# Substitutions in a minibinder against an OmpR family regulator

A tryptophan on one of the target's helices offers a broad aromatic face, with lysine and arginine side chains close by. The target is a DNA-binding response regulator of the OmpR family from Nocardioides, possibly a single domain of it, and the binder is a 70-residue minibinder.

Target sequence: MIEVQEIKLDPETRRAWRNDEELTLSRKEFDLVHALIKRAGNVVSRDELMRDVWNATFYTSSKTIDVHLGWVRRKLGDDPRKPHLITTLRGKGLRFEKA

Starting binder: PNEKYIIFMKGVRRLAISEGKYKDAKEAKRLIKKLEKYDGQKAYDAVMDFVLKNPLNEEIVARLLDASDL

Here is the predicted structure of the unmutated complex.
Amino acid sequence: MIEVQEIKLDPETRRAWRNDEELTLSRKEFDLVHALIKRAGNVVSRDELMRDVWNATFYTSSKTIDVHLGWVRRKLGDDPRKPHLITTLRGKGLRFEKA
Amino acid sequence: PNEKYIIFMKGVRRLAISEGKYKDAKEAKRLIKKLEKYDGQKAYDAVMDFVLKNPLNEEIVARLLDASDL
């Protein structure tokens, strides 16, 4: 069980909660959140995410990250204009914030 | 080689029709025809651009992406 801010995530059961209310995440949405929250406070590069979540090393773009991130932010209650959970660091990657 | 992108986009087109988004459905149909001629990278980019530009029922699109490992 990983818990950061109001988000809880259980990698064994593939279940997630926000403020104790269970979330319904797609397979890729769950894997994206897991990849970020297990390294909370640290930047995870787009290349690492493509490798770790999509098993991809030969794509020239990471556009699927942006597709899934938009849905993830909404489900987690994260404001994309002023996020408190997942920060995009342009040119570096994404970071799940500790606080 | 582009079969998974064509299958995915056929699902997206059906979803657009079911939501009454007929302009998006026409655009999806045009992309499906082009996908037969694209290389794999161009196909990936075109499909992802379509999803980013044309919002549809997110739960269903996410399931379609999962089925295509996208």

All structures and binding changes here are computed predictions, not measurements.

At the start, binder helix 3 lies along the target's Y59 to V67 stretch, helix 4 covers the tryptophan, target W71, and the binder's C-terminal end reaches target R27, K28 and W54. Each step modifies the incumbent, the best design so far. Substituted residues always belong to the binder.

## Step 1: E58D+L70Y

E58, in helix 4, rests against target W71 and forms a salt bridge with R74. The backbone of terminal L70 hydrogen-bonds to target W54 and T64. Predicted binding after E58D+L70Y deteriorates sharply, and the variant cannot be placed reliably. The shorter aspartate may fall short of its partners, though either substitution could be responsible.

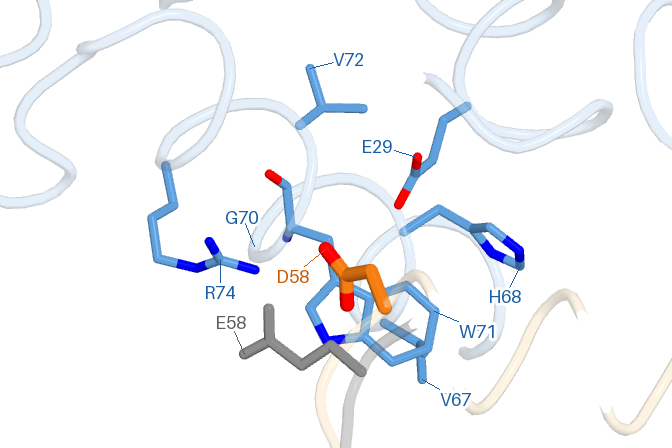
E58D laid onto the incumbent's pose near target W71 and R74, with the old side chain gray, the new one orange and target residues blue. Throughout, dashed lines are the polar contacts of just the one model drawn; the text follows the consensus of the predictions, so the two can differ.

## Step 2: L52E+L70F

L52, in helix 3, sits against target V67, while L70 bonds through its backbone. The short version: likely worse binding. E52 only grazes target V67, and F70 keeps the bond to target W54 but loses T64. A carboxylate is probably a poor partner for valine, although the terminal change may also contribute.

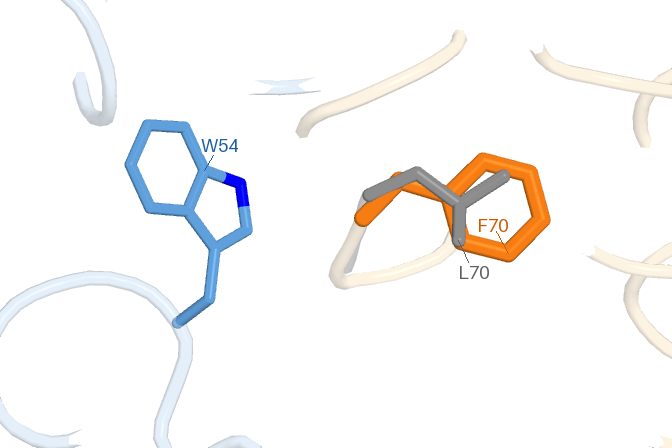
L70F beside target W54.

## Step 3: D49Y+L70V

D49, in helix 3, lies against target K63 and pairs with its charge; L70 reaches target W54 and T64. In the prediction, this variant underperforms the incumbent by a wide margin. No dependable arrangement emerges. Tyrosine cannot form the salt bridge, a plausible cost that cannot be separated from L70V.

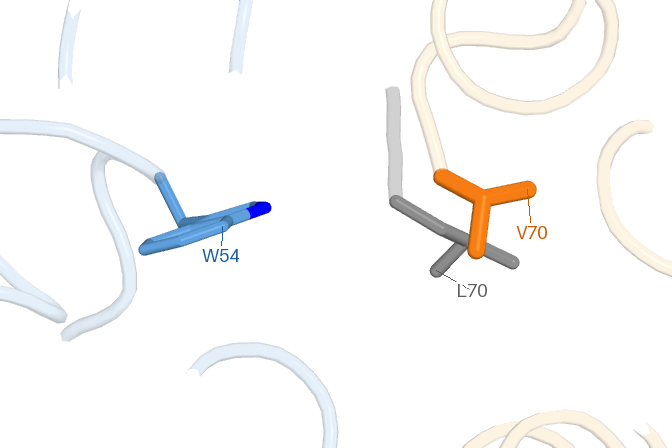
L70V beside target W54.

## Step 4: E58W+L70V

Tryptophan replaces the glutamate touching target W71 and R74, and valine again replaces the leucine near target W54. Together they are predicted to make the binder bind far worse. The new contacts are uncertain. The indole may fit poorly, or L70V, shared with step 3, may be the liability.

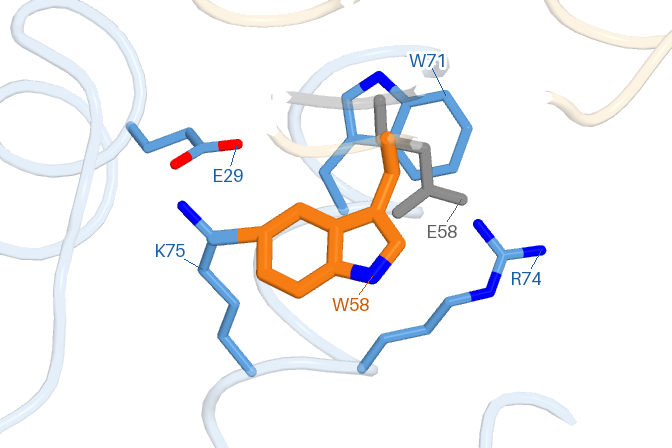
E58W with target E29, W71, R74 and K75.

## Step 5: Q41F+L52E

Q41, in helix 3, lightly brushes the target's F58 to S61 stretch, and L52 covers target V67. Swapped into the incumbent, the pair impairs modelled binding and leaves the placement unclear. Both L52E variants fall behind, which suggests that target V67 prefers a nonpolar neighbour.

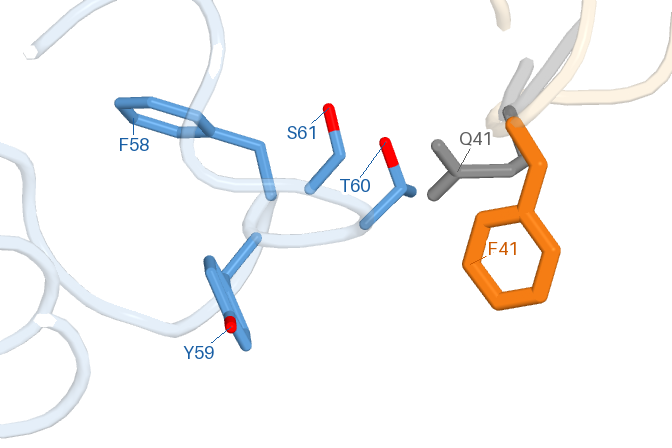
Q41F near target F58, Y59, T60 and S61.

## Step 6: Q41K+M48K

Q41 skims the target loop around Y59, while M48, also in helix 3, nestles against target K63 and T64. Computed binding after Q41K+M48K deteriorates greatly. With no trustworthy pose, repulsion between binder K48 and target K63 is only a candidate explanation.

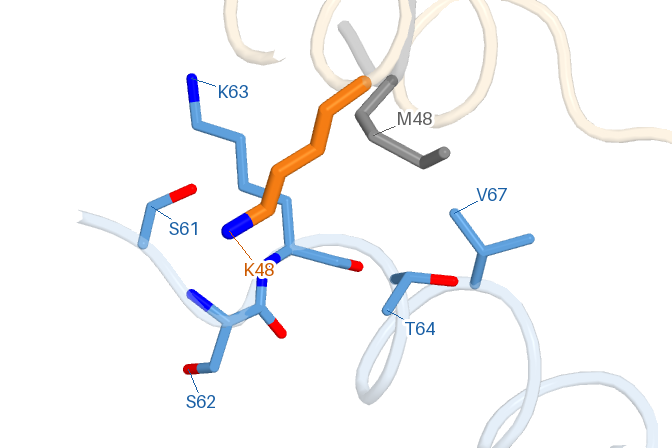
M48K laid onto the incumbent's pose near target K63, T64 and V67.

## Step 7: M48K+E58N

M48 contacts target K63 and T64, and E58 contacts target W71 and R74. In short, binding is likely much worse. The complex is again poorly defined. Adding charge at a packing position while removing a salt bridge could weaken the hold of both helices.

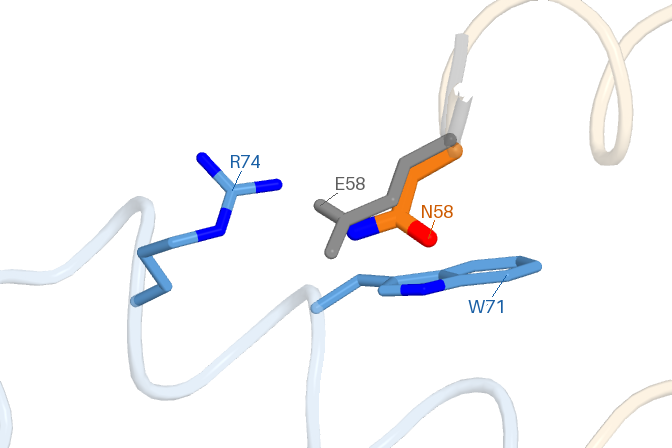
E58N laid onto the incumbent's pose beside target W71 and R74.

## Step 8: Q41I+D66L

Q41 makes only glancing contact, whereas D66, in helix 4, leans on target R27 and hydrogen-bonds to the backbone of R27 and K28. The variant's expected binding falls far below the incumbent's. Its geometry is unreliable, but leucine's side chain cannot accept hydrogen bonds, making D66L the likelier cause.

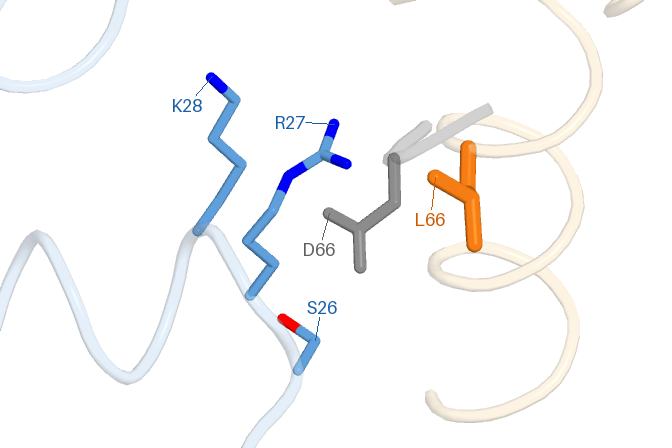
D66L laid onto the incumbent's pose near target S26, R27 and K28.

## Step 9: V61L+A62W

V61 and A62 are small helix 4 residues pressed against target W71. Enlarging both makes the design bind far worse in the model, with no clear docking. The added bulk may keep the helix from settling over the indole.

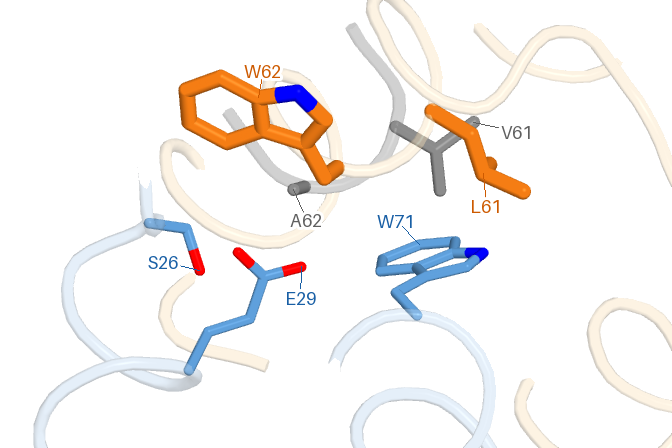
V61L and A62W with target S26, E29 and W71.

## Step 10: M48Q+V61M

M48 meets target K63 and T64, and V61 meets target W71. Placed in the incumbent, these substitutions severely impair predicted binding. Contacts cannot be assigned with confidence. Greater polarity at 48, crowding at 61, or both could account for it. The starting design is still the incumbent.

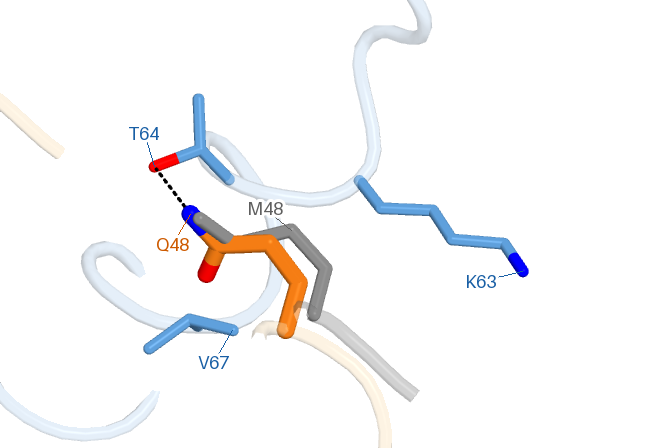
M48Q with target K63, T64 and V67.

## Step 11: M48F+P55D

M48 lies against target K63 and T64; P55, in a loop, has no lasting target contact. Predicted binding after M48F+P55D improves, and both are carried forward. F48 rests on target T64, D55 stays uninvolved, and binder D45 gains a salt bridge with target K63. A nonpolar ring may suit this spot better than lysine or glutamine while letting K63 pair with D45, although P55D could help indirectly.

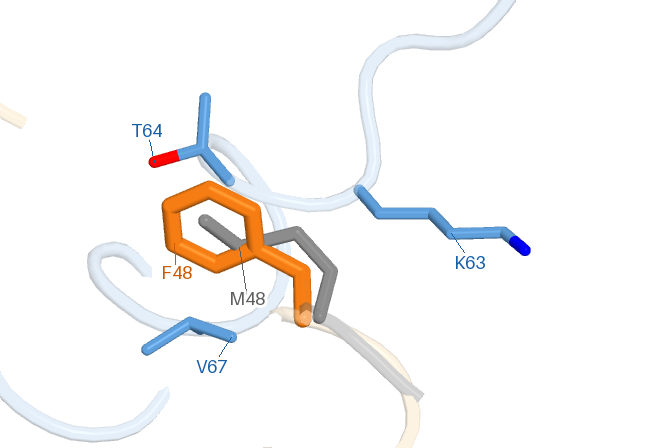
M48F with target K63, T64 and V67.

## Step 12: K23E+A62K

K23, in helix 2, makes no consistent contact, and A62 touches target W71. The short version: likely worse binding. E23 remains off the interface. K62 touches target W71 and forms a salt bridge with target E29, but also approaches target K75. Repulsion or bulk may outweigh the new charge pair, and K23E may have its own cost.

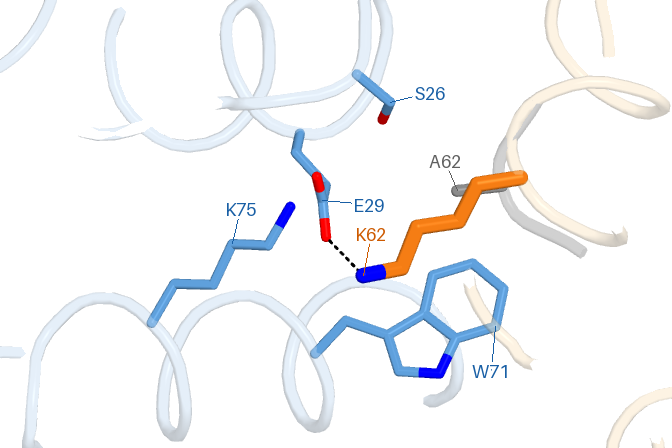
A62K among target S26, E29, W71 and K75.

## Step 13: K23E+Q41K

K23 is outside the interface, while Q41 in this incumbent lies on target Y59 and hydrogen-bonds to the T60 backbone. The variant is predicted to underperform the incumbent. K41 touches target T60 without that bond, and target Y59 loses its hydrogen bond with binder Y5 and its packing with binder Y44. These losses need not be the cause, since K23E is shared with step 12.

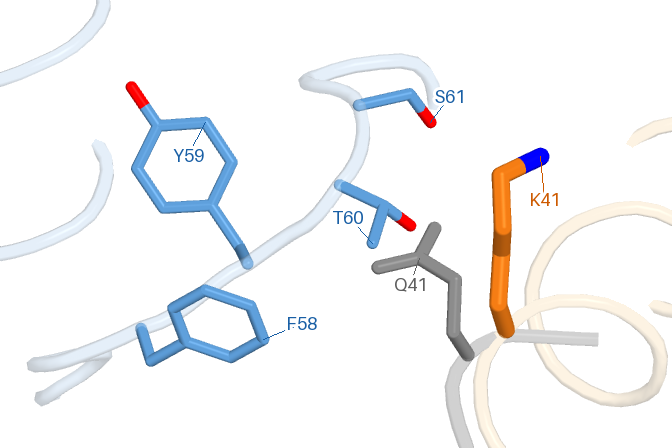
Q41K near target F58, Y59, T60 and S61.

## Step 14: K29R+S68V

Neither K29, in helix 2, nor S68, in helix 4, steadily touches the target. The pair is computed to make the design bind better, and it joins the incumbent. Neither new residue engages the target. Binder Y5 and Y44 lose their contacts with target Y59, and binder Q41 its bond to target T60, so the contacts do not explain the gain.

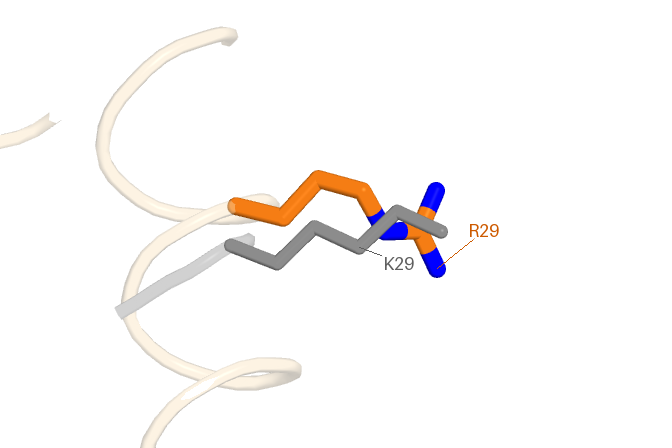
K29R, with no target residue near enough to draw.

## Step 15: L52I+E58Y

L52 covers target V67, and E58 touches target W71 while pairing with R74. Swapped into the incumbent, L52I+E58Y boosts predicted binding, and both are kept. I52 stays on target V67, and Y58 spreads across target W71, R74 and K75; binder D49 stops packing against target K63. Broader packing may repay the lost R74 salt bridge, though neither substitution is isolated. The tryptophan tried at 58 is bulkier and comes paired with L70V, either of which could explain its different result.

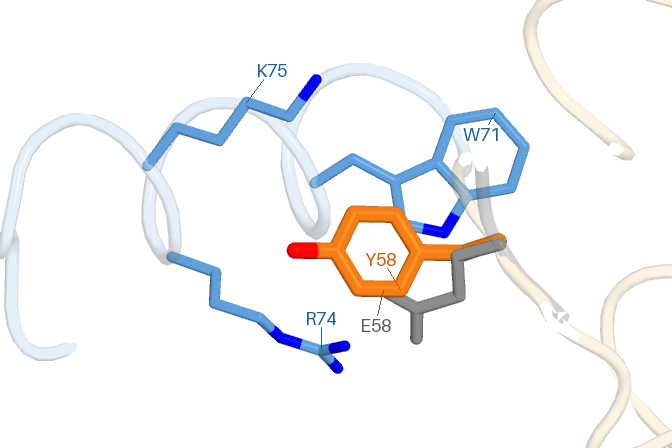
E58Y with target W71, R74 and K75.

## Step 16: N2R+N57D

N2, in helix 1, and N57, in the loop before helix 4, lack persistent target contacts. Modelled binding after N2R+N57D improves, and both are retained. The new residues also stay clear of the target. Binder Y5 gains a bond to the target S61 backbone, binder D45 packs against target K63, and binder F48 against target S61. Binder Y44 loses its bonds to the target S61 and T64 backbone and its T64 packing. An indirect shift in seating is possible, but the cause is unclear.

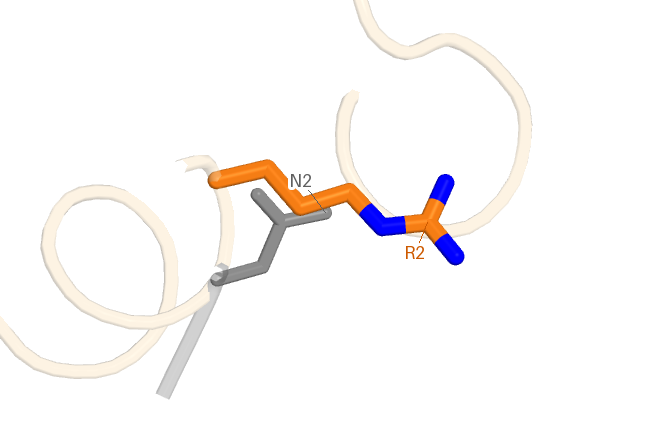
N2R, with every target residue too distant to be drawn.

## The resulting design

The best design is that of step 16, combining N2R+K29R+M48F+L52I+P55D+N57D+E58Y+S68V. It is predicted to bind far better than the start, with a confidently modelled interface.

Final binder: PREKYIIFMKGVRRLAISEGKYKDAKEARRLIKKLEKYDGQKAYDAVFDFVIKNDLDYEIVARLLDAVDL

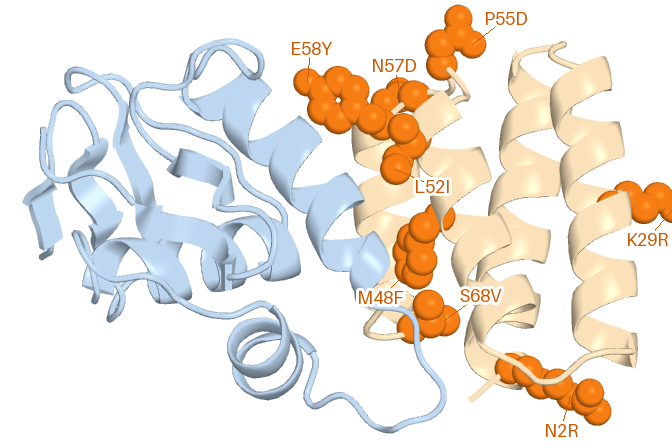
The whole final complex, with the target pale blue, the binder pale orange and side chains that differ from the start as orange spheres.

## What this target wants

The predictions favor nonpolar cover over target V67 and W71. In the binder, that means phenylalanine at 48, aliphatic residues at 51, 52 and 65, tyrosine at 58, and compact valine and alanine at 61 and 62.

Around this patch, they favor acids facing the target's basic residues: binder D49 with target K63, binder E59 with target K75, and binder D69 with target R27 and K28. Binder D66 hydrogen-bonds to the backbone of that last pair. Binder Y5, Q41 and D45 supply hydrogen bonds to the target's Y59 to S61 loop, where binder Y44 adds aromatic packing.

Because substitutions come in pairs, single-position lessons are tentative. The predictions argue against polar or charged residues at 48 and 52, extra bulk at 61 and 62, removing the acids at 49 and 66, and the tested replacements of K23, Q41 and L70.